# Changing a minibinder against a hemerythrin-like protein

The starting design was a 69-residue minibinder that lay against a helical face of its target, a hemerythrin-like domain-containing protein from Betaproteobacteria.

Target sequence: MTISKSASTGTSPRSSKSTRSPPNQGVLTLLKEDHREVKKLFTAYQRLVDLEASTAQRRIAVQQICTLLTVHATVEEELFYPALRTGSEDAKDLLDEAEVEHASVKDLVTQLQDMDPTDFLYNAKVKVLGEYVNHHVKEEESELFPKAKKTELDLDELGIQVKNRKEELMGSGIQ

Starting design: QSAPERASRLAKYLSPEQRRQFIQLAQPVAESFFGEEEFEEDEEEESPEEEMEDFLDILIILMIAILQQ

Predicted starting complex, target first:
């Protein structure tokens, strides 16, 4: 739900706890939604670059990219990857690779957050970050997610956990 | 609230100058989605509805960048 009712209406416990999320919110669907969202953010950034938008506008877009990637990687590392390591010996090598790719993404995120957007490497670093993310996403969706479907993991329950954790990270600020 | 409604609501907050800036930013996006390009269909089996939502979401992102600058 979009939002914002700002501070949620009323203070009594709302049905959000007793009301289940939509039935088709398994963890793989939630992660694919994040992947699609970050692709849209990179597309918007490239448009800002192509039309020579201001540094302030570009910084706003980069912050959205960095926040989404940080939250997404966090829930994967805290919840999805450990569950999959336990549920599938076959996924070990892919998960090891994903952890290394996450580290590379986080390094570029940190660099970009510490950079002045007037640095002439800024746009190049966003482009390379987008390439790393695109490669990582394609490998996850084409290889890791099919392995997750073959496990006995409860992907719907895991999706509830991931959704709740994302809300915590977004609502209380990033850790 | 649907992407068209969100986009329409955000557009009302743009000043005339910001609206001109938005149109310049949005035109290449519109050309990418609806221009005469021969985009390859296997980009990602999206339905026309999903493609329109992606387009509108990008416009929303651009409007936010303008409004928060």
């Amino acid at each position: 739900m979009t939002i914002s009712k700002s501070a949620s209406t009323g203070t009594s416990p709302r049905s959000s706890k007793s009301t289940r999320s939509p039935p088709n919110q398994g963890v793989l669907t939630l992660l694919k939604e994040d992947h699609r969202e970050v692709k849209k953010l990179f597309t918007a950034y490239q448009r800002l670059v192509d039309l020579e938008a201001s540094t302030a506008q570009r910084r706003i877009a980069v912050q959205q990219i960095c926040t989404l990637l940080t939250v997404h990687a966090t829930v994967e590392e805290e919840l999805f990857y450990p569950a999959l390591r336990t549920g599938s010996e076959d996924a070990k090598d892919l998960l090891d690779e994903a952890e290394v790719e996450h580290a590379s993404v986080k390094d570029l995120v940190t660099q970009l957050q510490d950079m002045d957007p007037t640095d002439f490497l800024y746009n190049a670093k966003v482009k390379v970050l987008g390439e790393y993310v695109n490669h990582h996403v394609k490998e996850e969706e084409s290889e890791l997610f099919p392995k997750a479907k073959k496990t006995e993991l409860d992907l719907d329950e895991l999706g509830i956990q991931v959704k709740n954790r994302k809300e915590e990270l977004m609502g209380s600020g990033i850790q | 609230q649907s992407a068209p409604e969100r986009a329409s609501r955000l557009a009302k907050y743009l000043s005339p100058e910001q609206r001109r800036q938005f149109i310049q930013l949005a035109q290449p996006v519109a050309e990418s989605f609806f221009g005469e390009e021969e985009f390859e269909e296997d980009e990602e089996e999206e339905s026309p509805e999903e493609e329109m939502e992606d387009f509108l979401d990008i416009l929303i992102i651009l409007m936010i960048a303008i409004l928060q600058q």

The binder's fourth helix made much of the contact. Its Asp54 and Asp57 met the target's Lys40, with Asp54 also reaching Arg36, while Ile58, Ile61 and Leu62 covered a strip around the target's Ala44. From the binder's second helix, Leu25, Pro28 and Val29 rested on a patch formed by the target's Arg47, Leu48 and Leu51, and Gln21 hydrogen-bonded to the target's Gln57.

All structures and binding outcomes here were computed by a model, not measured. Each trial was compared with the parent sequence, meaning the best design up to that point.

## D54F

Incorporating D54F was predicted to reduce affinity sharply. The binder's Asp54 had formed salt bridges with the target's Arg36 and Lys40, and with phenylalanine there the model could not place the binder reliably. A bulky, uncharged ring probably made a poor partner for those positive side chains.

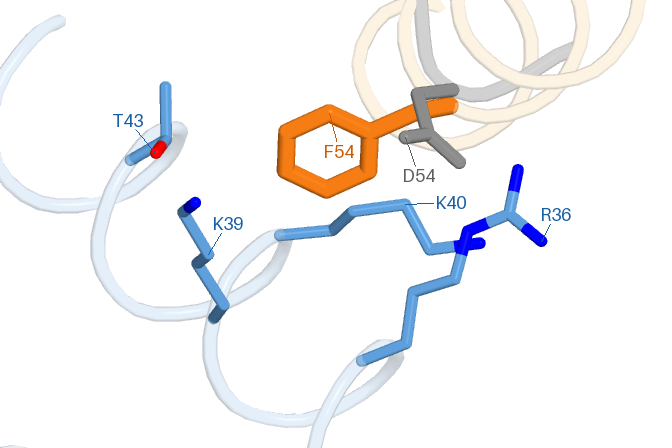
D54F laid onto the parent's pose near the target's Arg36, Lys39, Lys40 and Thr43, with the old side chain gray, the new one orange and target residues blue. These views use one predicted model apiece and draw its polar contacts as dashes; the discussion ignores those that don't recur across predictions.

## L25V

For L25V, the computed verdict was a large loss. The binder's Leu25 had nestled against the target's Leu48 and Leu51, whereas the valine variant had no dependable binding position. Valine is also hydrophobic, but it is shorter and less comfortable in a helix, so it may have failed to reach the patch.

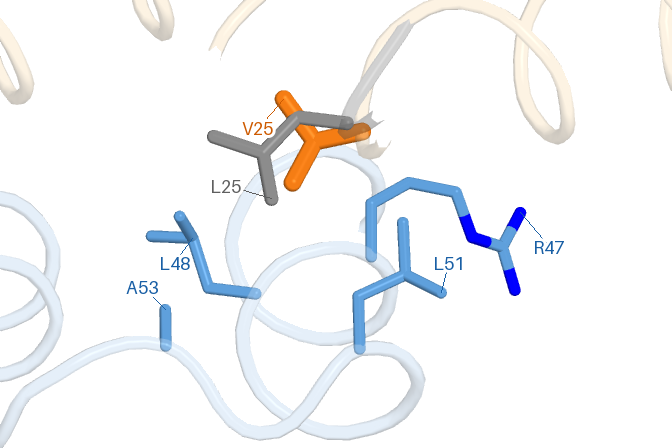
L25V laid onto the parent's pose, beside the target's Arg47, Leu48, Leu51 and Ala53.

## I61T

With I61T, predicted affinity fell far below that of the parent sequence. The binder's Ile61 had sat against the target's Lys40, Leu41 and Ala44, and threonine left the docking uncertain. It keeps isoleucine's branched shape but is smaller and carries a hydroxyl, likely a poor trade on this largely nonpolar surface.

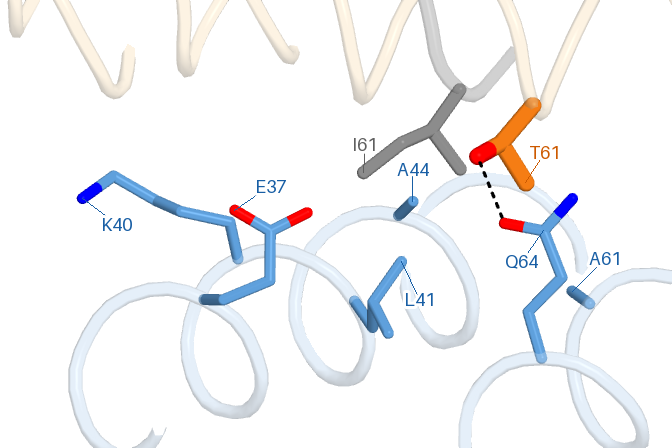
I61T among the target's Glu37, Lys40, Leu41, Ala44, Ala61 and Gln64.

## V29Q+A65I

Judged against the parent sequence, V29Q+A65I conferred much better predicted binding. The binder's Ala65 had touched only the target's Gln57, but isoleucine also reached Leu48, Ile60 and Ala61. At binder position 29, valine had leaned on the target's Arg47, while glutamine only grazed Arg47 and Asp50.

The pose shifted, bringing the binder's Leu25 against the target's Arg47 and ending a close approach between two negative charges, binder Glu44 and target Glu141. Filling hydrophobic space at position 65 is a plausible explanation, though neither change was tried alone. The double variant became the parent sequence.

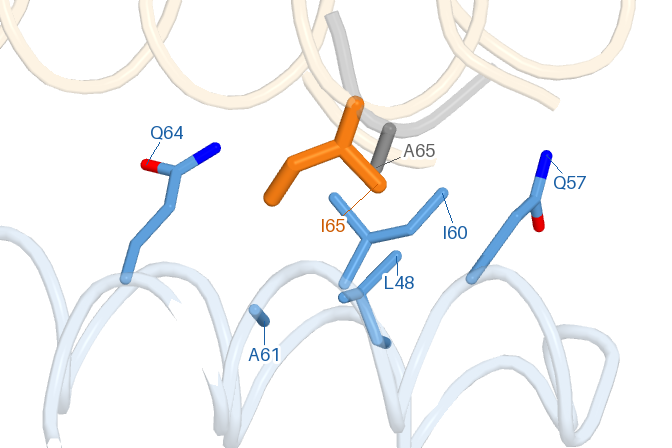
A65I with the target's Leu48, Gln57, Ile60, Ala61 and Gln64.

## E46D

Introducing E46D left predicted binding about the same. Both glutamate and the shorter aspartate formed a salt bridge from this binder loop to the target's Arg36, so the loop apparently accommodated either length. The change was not kept.

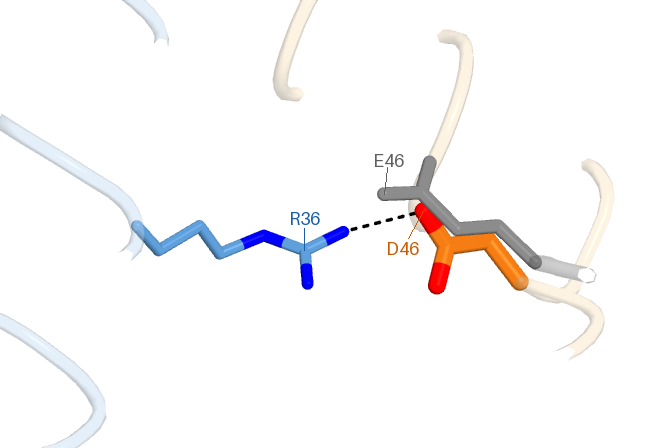
E46D beside the target's Arg36.

## I64Q

Incorporating I64Q was not expected to alter affinity appreciably. The binder's Ile64 had only brushed the target's Gln64, and its replacement made no lasting contact. Unlike nearby Ile61, this isoleucine seemed to lie at the margin, where a polar residue cost little. The parent sequence stood.

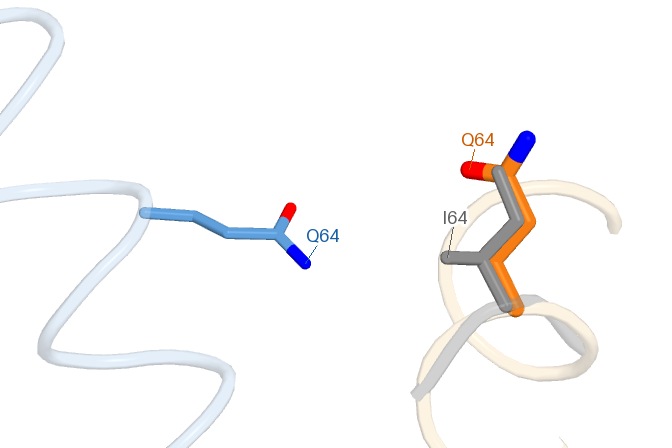
The binder's I64Q change near the target's Gln64.

## I65M

The modelled verdict on I65M was a heavy loss. The binder's Ile65 had fitted among the target's Leu48, Gln57, Ile60 and Ala61, but methionine gave no trustworthy arrangement of the complex. Even alanine had allowed docking in the starting design, which suggests that the long, flexible methionine was the wrong shape for this space.

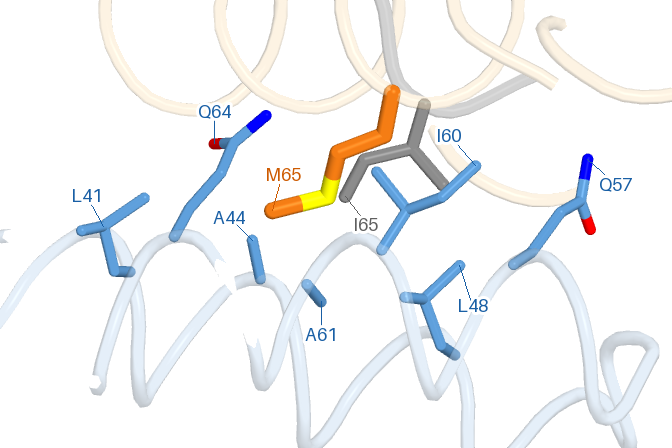
I65M surrounded by the target's Leu41, Ala44, Leu48, Gln57, Ile60, Ala61 and Gln64.

## E38K+I58P

Relative to the parent sequence, E38K+I58P greatly lowered predicted affinity. The binder's Glu38 had merely skimmed the target's Asn134, while Ile58 had lain across Lys40, Thr43 and Ala44. The variant could not be docked with confidence. Proline lacks the backbone hydrogen that holds a helix together, making it the likelier culprit, but the charge reversal was not tested separately.

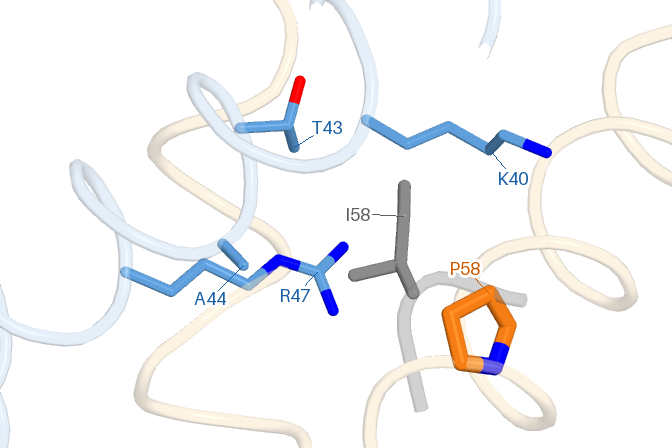
I58P laid onto the parent's pose, facing the target's Lys40, Thr43, Ala44 and Arg47.

## E37Q

Compared with the parent sequence, E37Q made no real difference to predicted binding. This binder loop position had no persistent contact with the target as either glutamate or glutamine, so its charge probably mattered little. The change was set aside.

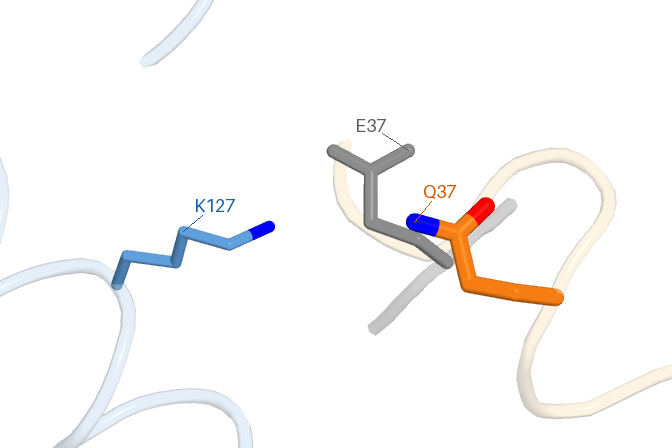
The binder's E37Q change, shown with the target's Lys127.

## Q21S

Introducing Q21S lowered predicted binding substantially. The binder's Gln21 had hydrogen-bonded to the target's Gln57, which serine scarcely reached. The binder's Leu25 also lost contact with the target's Arg47. Serine can form hydrogen bonds, but it was probably too short to span this gap.

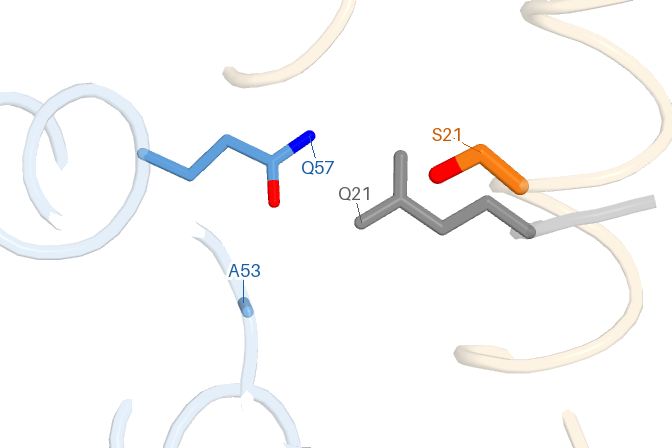
Q21S near the target's Ala53 and Gln57.

## Q21N

Incorporating Q21N was predicted to reduce affinity, though less severely than serine. Asparagine preserved the hydrogen bond to the target's Gln57, yet the binder's Leu25 came away from the target's Arg47, and its Ile65 from Leu48. Making the same bond with a shorter side chain may have strained the fit elsewhere. The parent sequence kept glutamine.

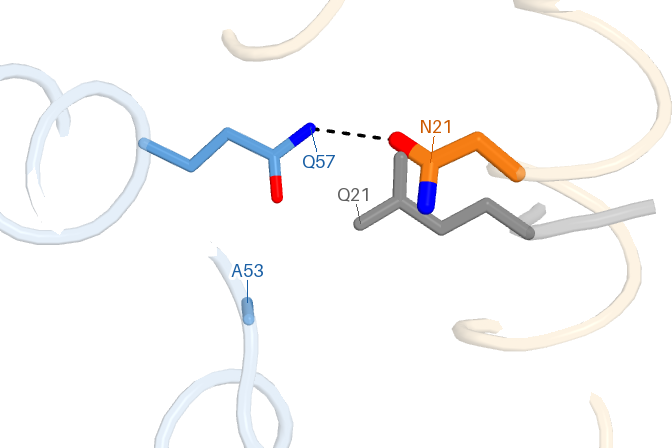
Q21N alongside the target's Ala53 and Gln57.

## I58S

For I58S, the computed verdict was a steep loss. Where the binder's Ile58 had covered the target's Lys40, Thr43 and Ala44, serine made only glancing contact with Lys40. The binder's Leu62 also slipped off the target's Leu48. Together with the proline variant, this suggested that position 58 needed nonpolar bulk on an intact helix.

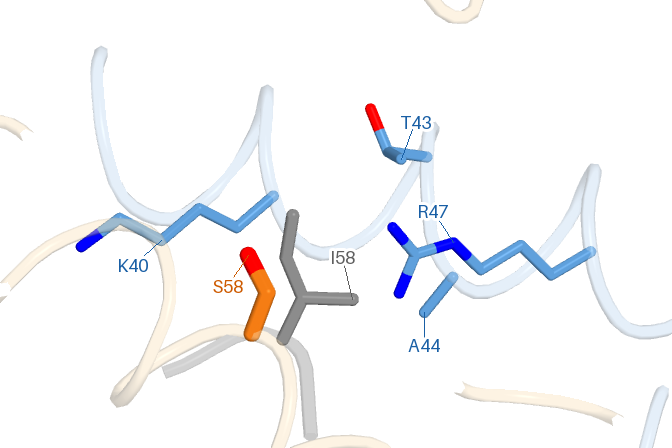
I58S opposite the target's Lys40, Thr43, Ala44 and Arg47.

## E38Q

With E38Q, predicted affinity was neither raised nor lowered to any real degree. The binder's Glu38 had been in faint contact with the target's Asn134, and glutamine made no steady contact. The change was not kept, but it indicated that this negative charge was dispensable, consistent with proline having done the damage in E38K+I58P.

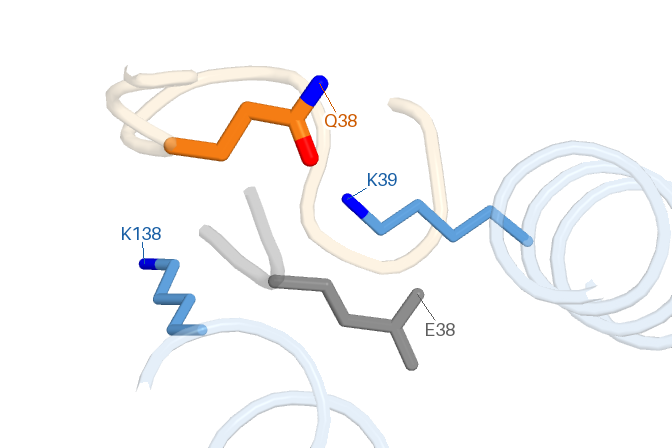
E38Q with the old binder laid onto the new pose, shown with the target's Lys39 and Lys138.

## Q29D+E41D

Judged against the parent sequence, Q29D+E41D conferred essentially no change in predicted binding. The binder's Gln29 had lightly touched the target's Arg47 and Asp50, and its Glu41 the target's Lys138. Neither aspartate held a contact. Elsewhere, the binder's Ala30, Phe33 and Phe34 settled against the target's Arg47, Gln46 and Phe42, respectively. These added contacts brought no net benefit, and the pair was dropped.

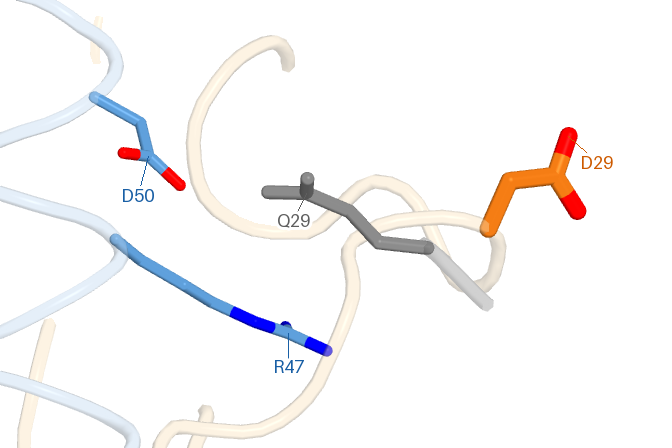
Q29D near the target's Arg47 and Asp50.

## F39Y+E50D

Introducing F39Y+E50D left predicted binding intact. Binder position 39 stayed clear of the target with either ring. At position 50, a slight touch on the target's Arg36 became a backbone hydrogen bond, and the binder's Phe34 gained contact with the target's Phe42 and Gly130. The contacts do not explain why these additions failed to help. The parent sequence remained in place.

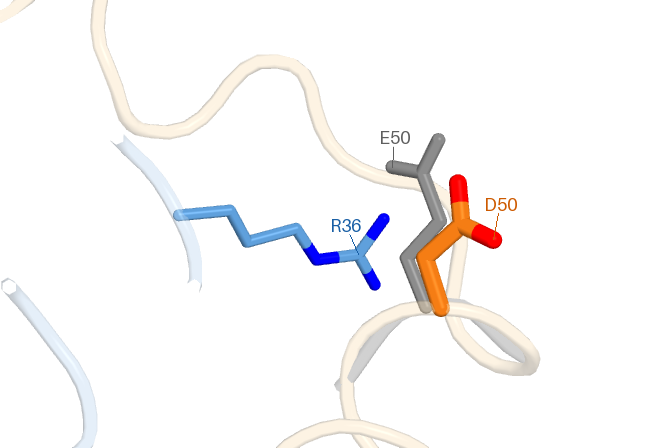
E50D next to the target's Arg36.

## P28L

Incorporating P28L was predicted to boost affinity. In the parent sequence, the binder's Pro28 no longer had a stable contact with the target, whereas leucine lay against the target's Asp50 and Leu51. The pose shifted too: the binder's Gln24 met the target's Leu51, Gln29 hydrogen-bonded to Arg47, and Leu62 leaned on that same arginine.

Leucine probably helped both by extending the hydrophobic contact and by suiting the second helix better than proline. This variant became the parent sequence.

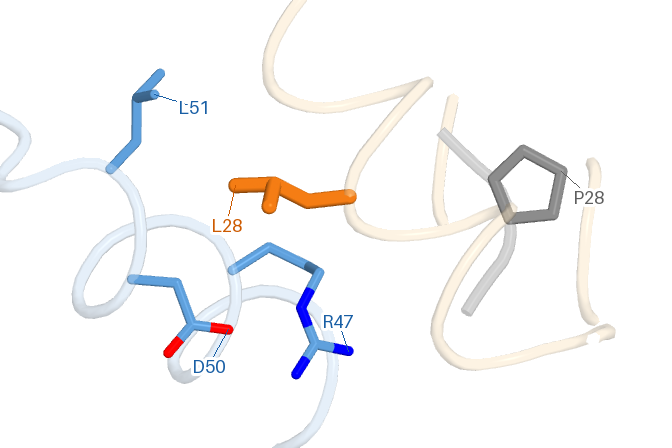
P28L with the old binder laid onto the new pose, beside the target's Arg47, Asp50 and Leu51.

## Q24K+D54K

The modelled verdict on Q24K+D54K was a large loss. The binder's Gln24 had rested on the target's Leu51, and Asp54 had paired with the target's Arg36 and Lys40. With both lysines, no convincing docking emerged. Lys54 would face positive charges and likely be repelled. That fits the earlier result for D54F, though Q24K may have contributed too.

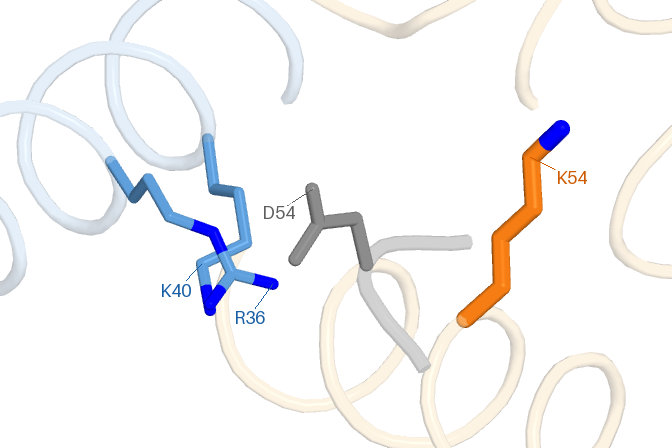
D54K laid onto the parent's pose, facing the target's Arg36 and Lys40.

## E46M+M52L

Relative to the parent sequence, E46M+M52L left predicted affinity about level. The binder's Glu46 no longer held its earlier salt bridge, and methionine only grazed the target's Arg36. Binder position 52 had no regular target contact with either side chain, while Asp54 gained close contact with the target's Arg36. Both changed positions appeared peripheral, and the pair was not carried forward.

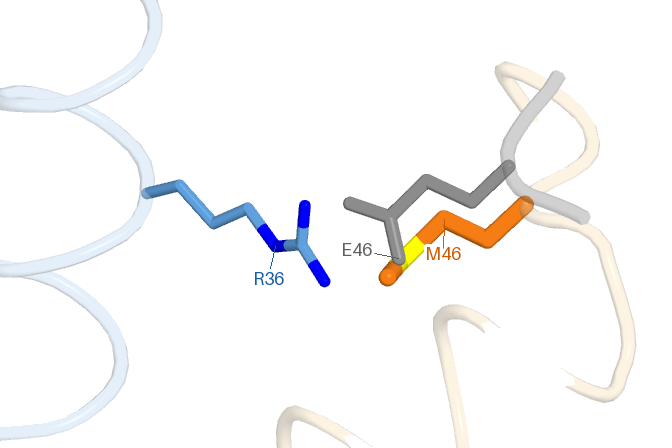
E46M near the target's Arg36.

## The final design

The best design combined P28L+V29Q+A65I. It had a confidently modelled interface and was predicted to bind far better than the start.

Final sequence: QSAPERASRLAKYLSPEQRRQFIQLAQLQAESFFGEEEFEEDEEEESPEEEMEDFLDILIILMIIILQQ

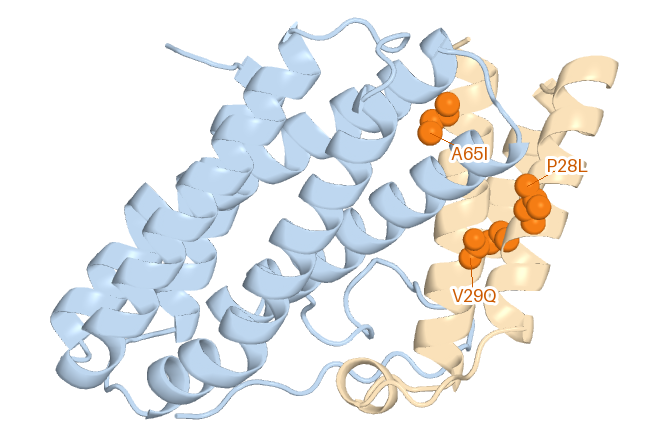
The final complex, with the target pale blue, the binder pale orange and the side chains that differ from the start as orange spheres.

## What this target wants from a binder

The predictions favored well-fitted hydrophobic side chains along the target's surface from Leu41 and Ala44 to Leu48, Leu51 and Ile60. On the binder, that meant leucine at 25 and 28 and isoleucine at 58, 61 and 65. Leu62 shared this surface but was never varied. Shape appeared to matter as well as hydrophobicity, since valine could not stand in at 25, nor methionine at 65.

Around that core, the predictions favored a negative charge at binder position 54, facing the target's Arg36 and Lys40, and a full-length glutamine at 21 to reach the target's Gln57. In the final model, the binder's Gln29 also hydrogen-bonded to the target's Arg47, while its Asp42, Glu43 and Asp57 formed salt bridges with Lys138, Lys39 and Lys40, respectively. None of those was tested on its own.

The predictions argued against small or polar replacements in the core, proline within the contacting helices, a shorter side chain at 21, and an aromatic or positive residue at 54. Binder positions 37, 38, 39, 41, 46, 50, 52 and 64 each tolerated a substitution without improving, so the modelled gains lay where the second and fourth helices met the target's hydrophobic patch.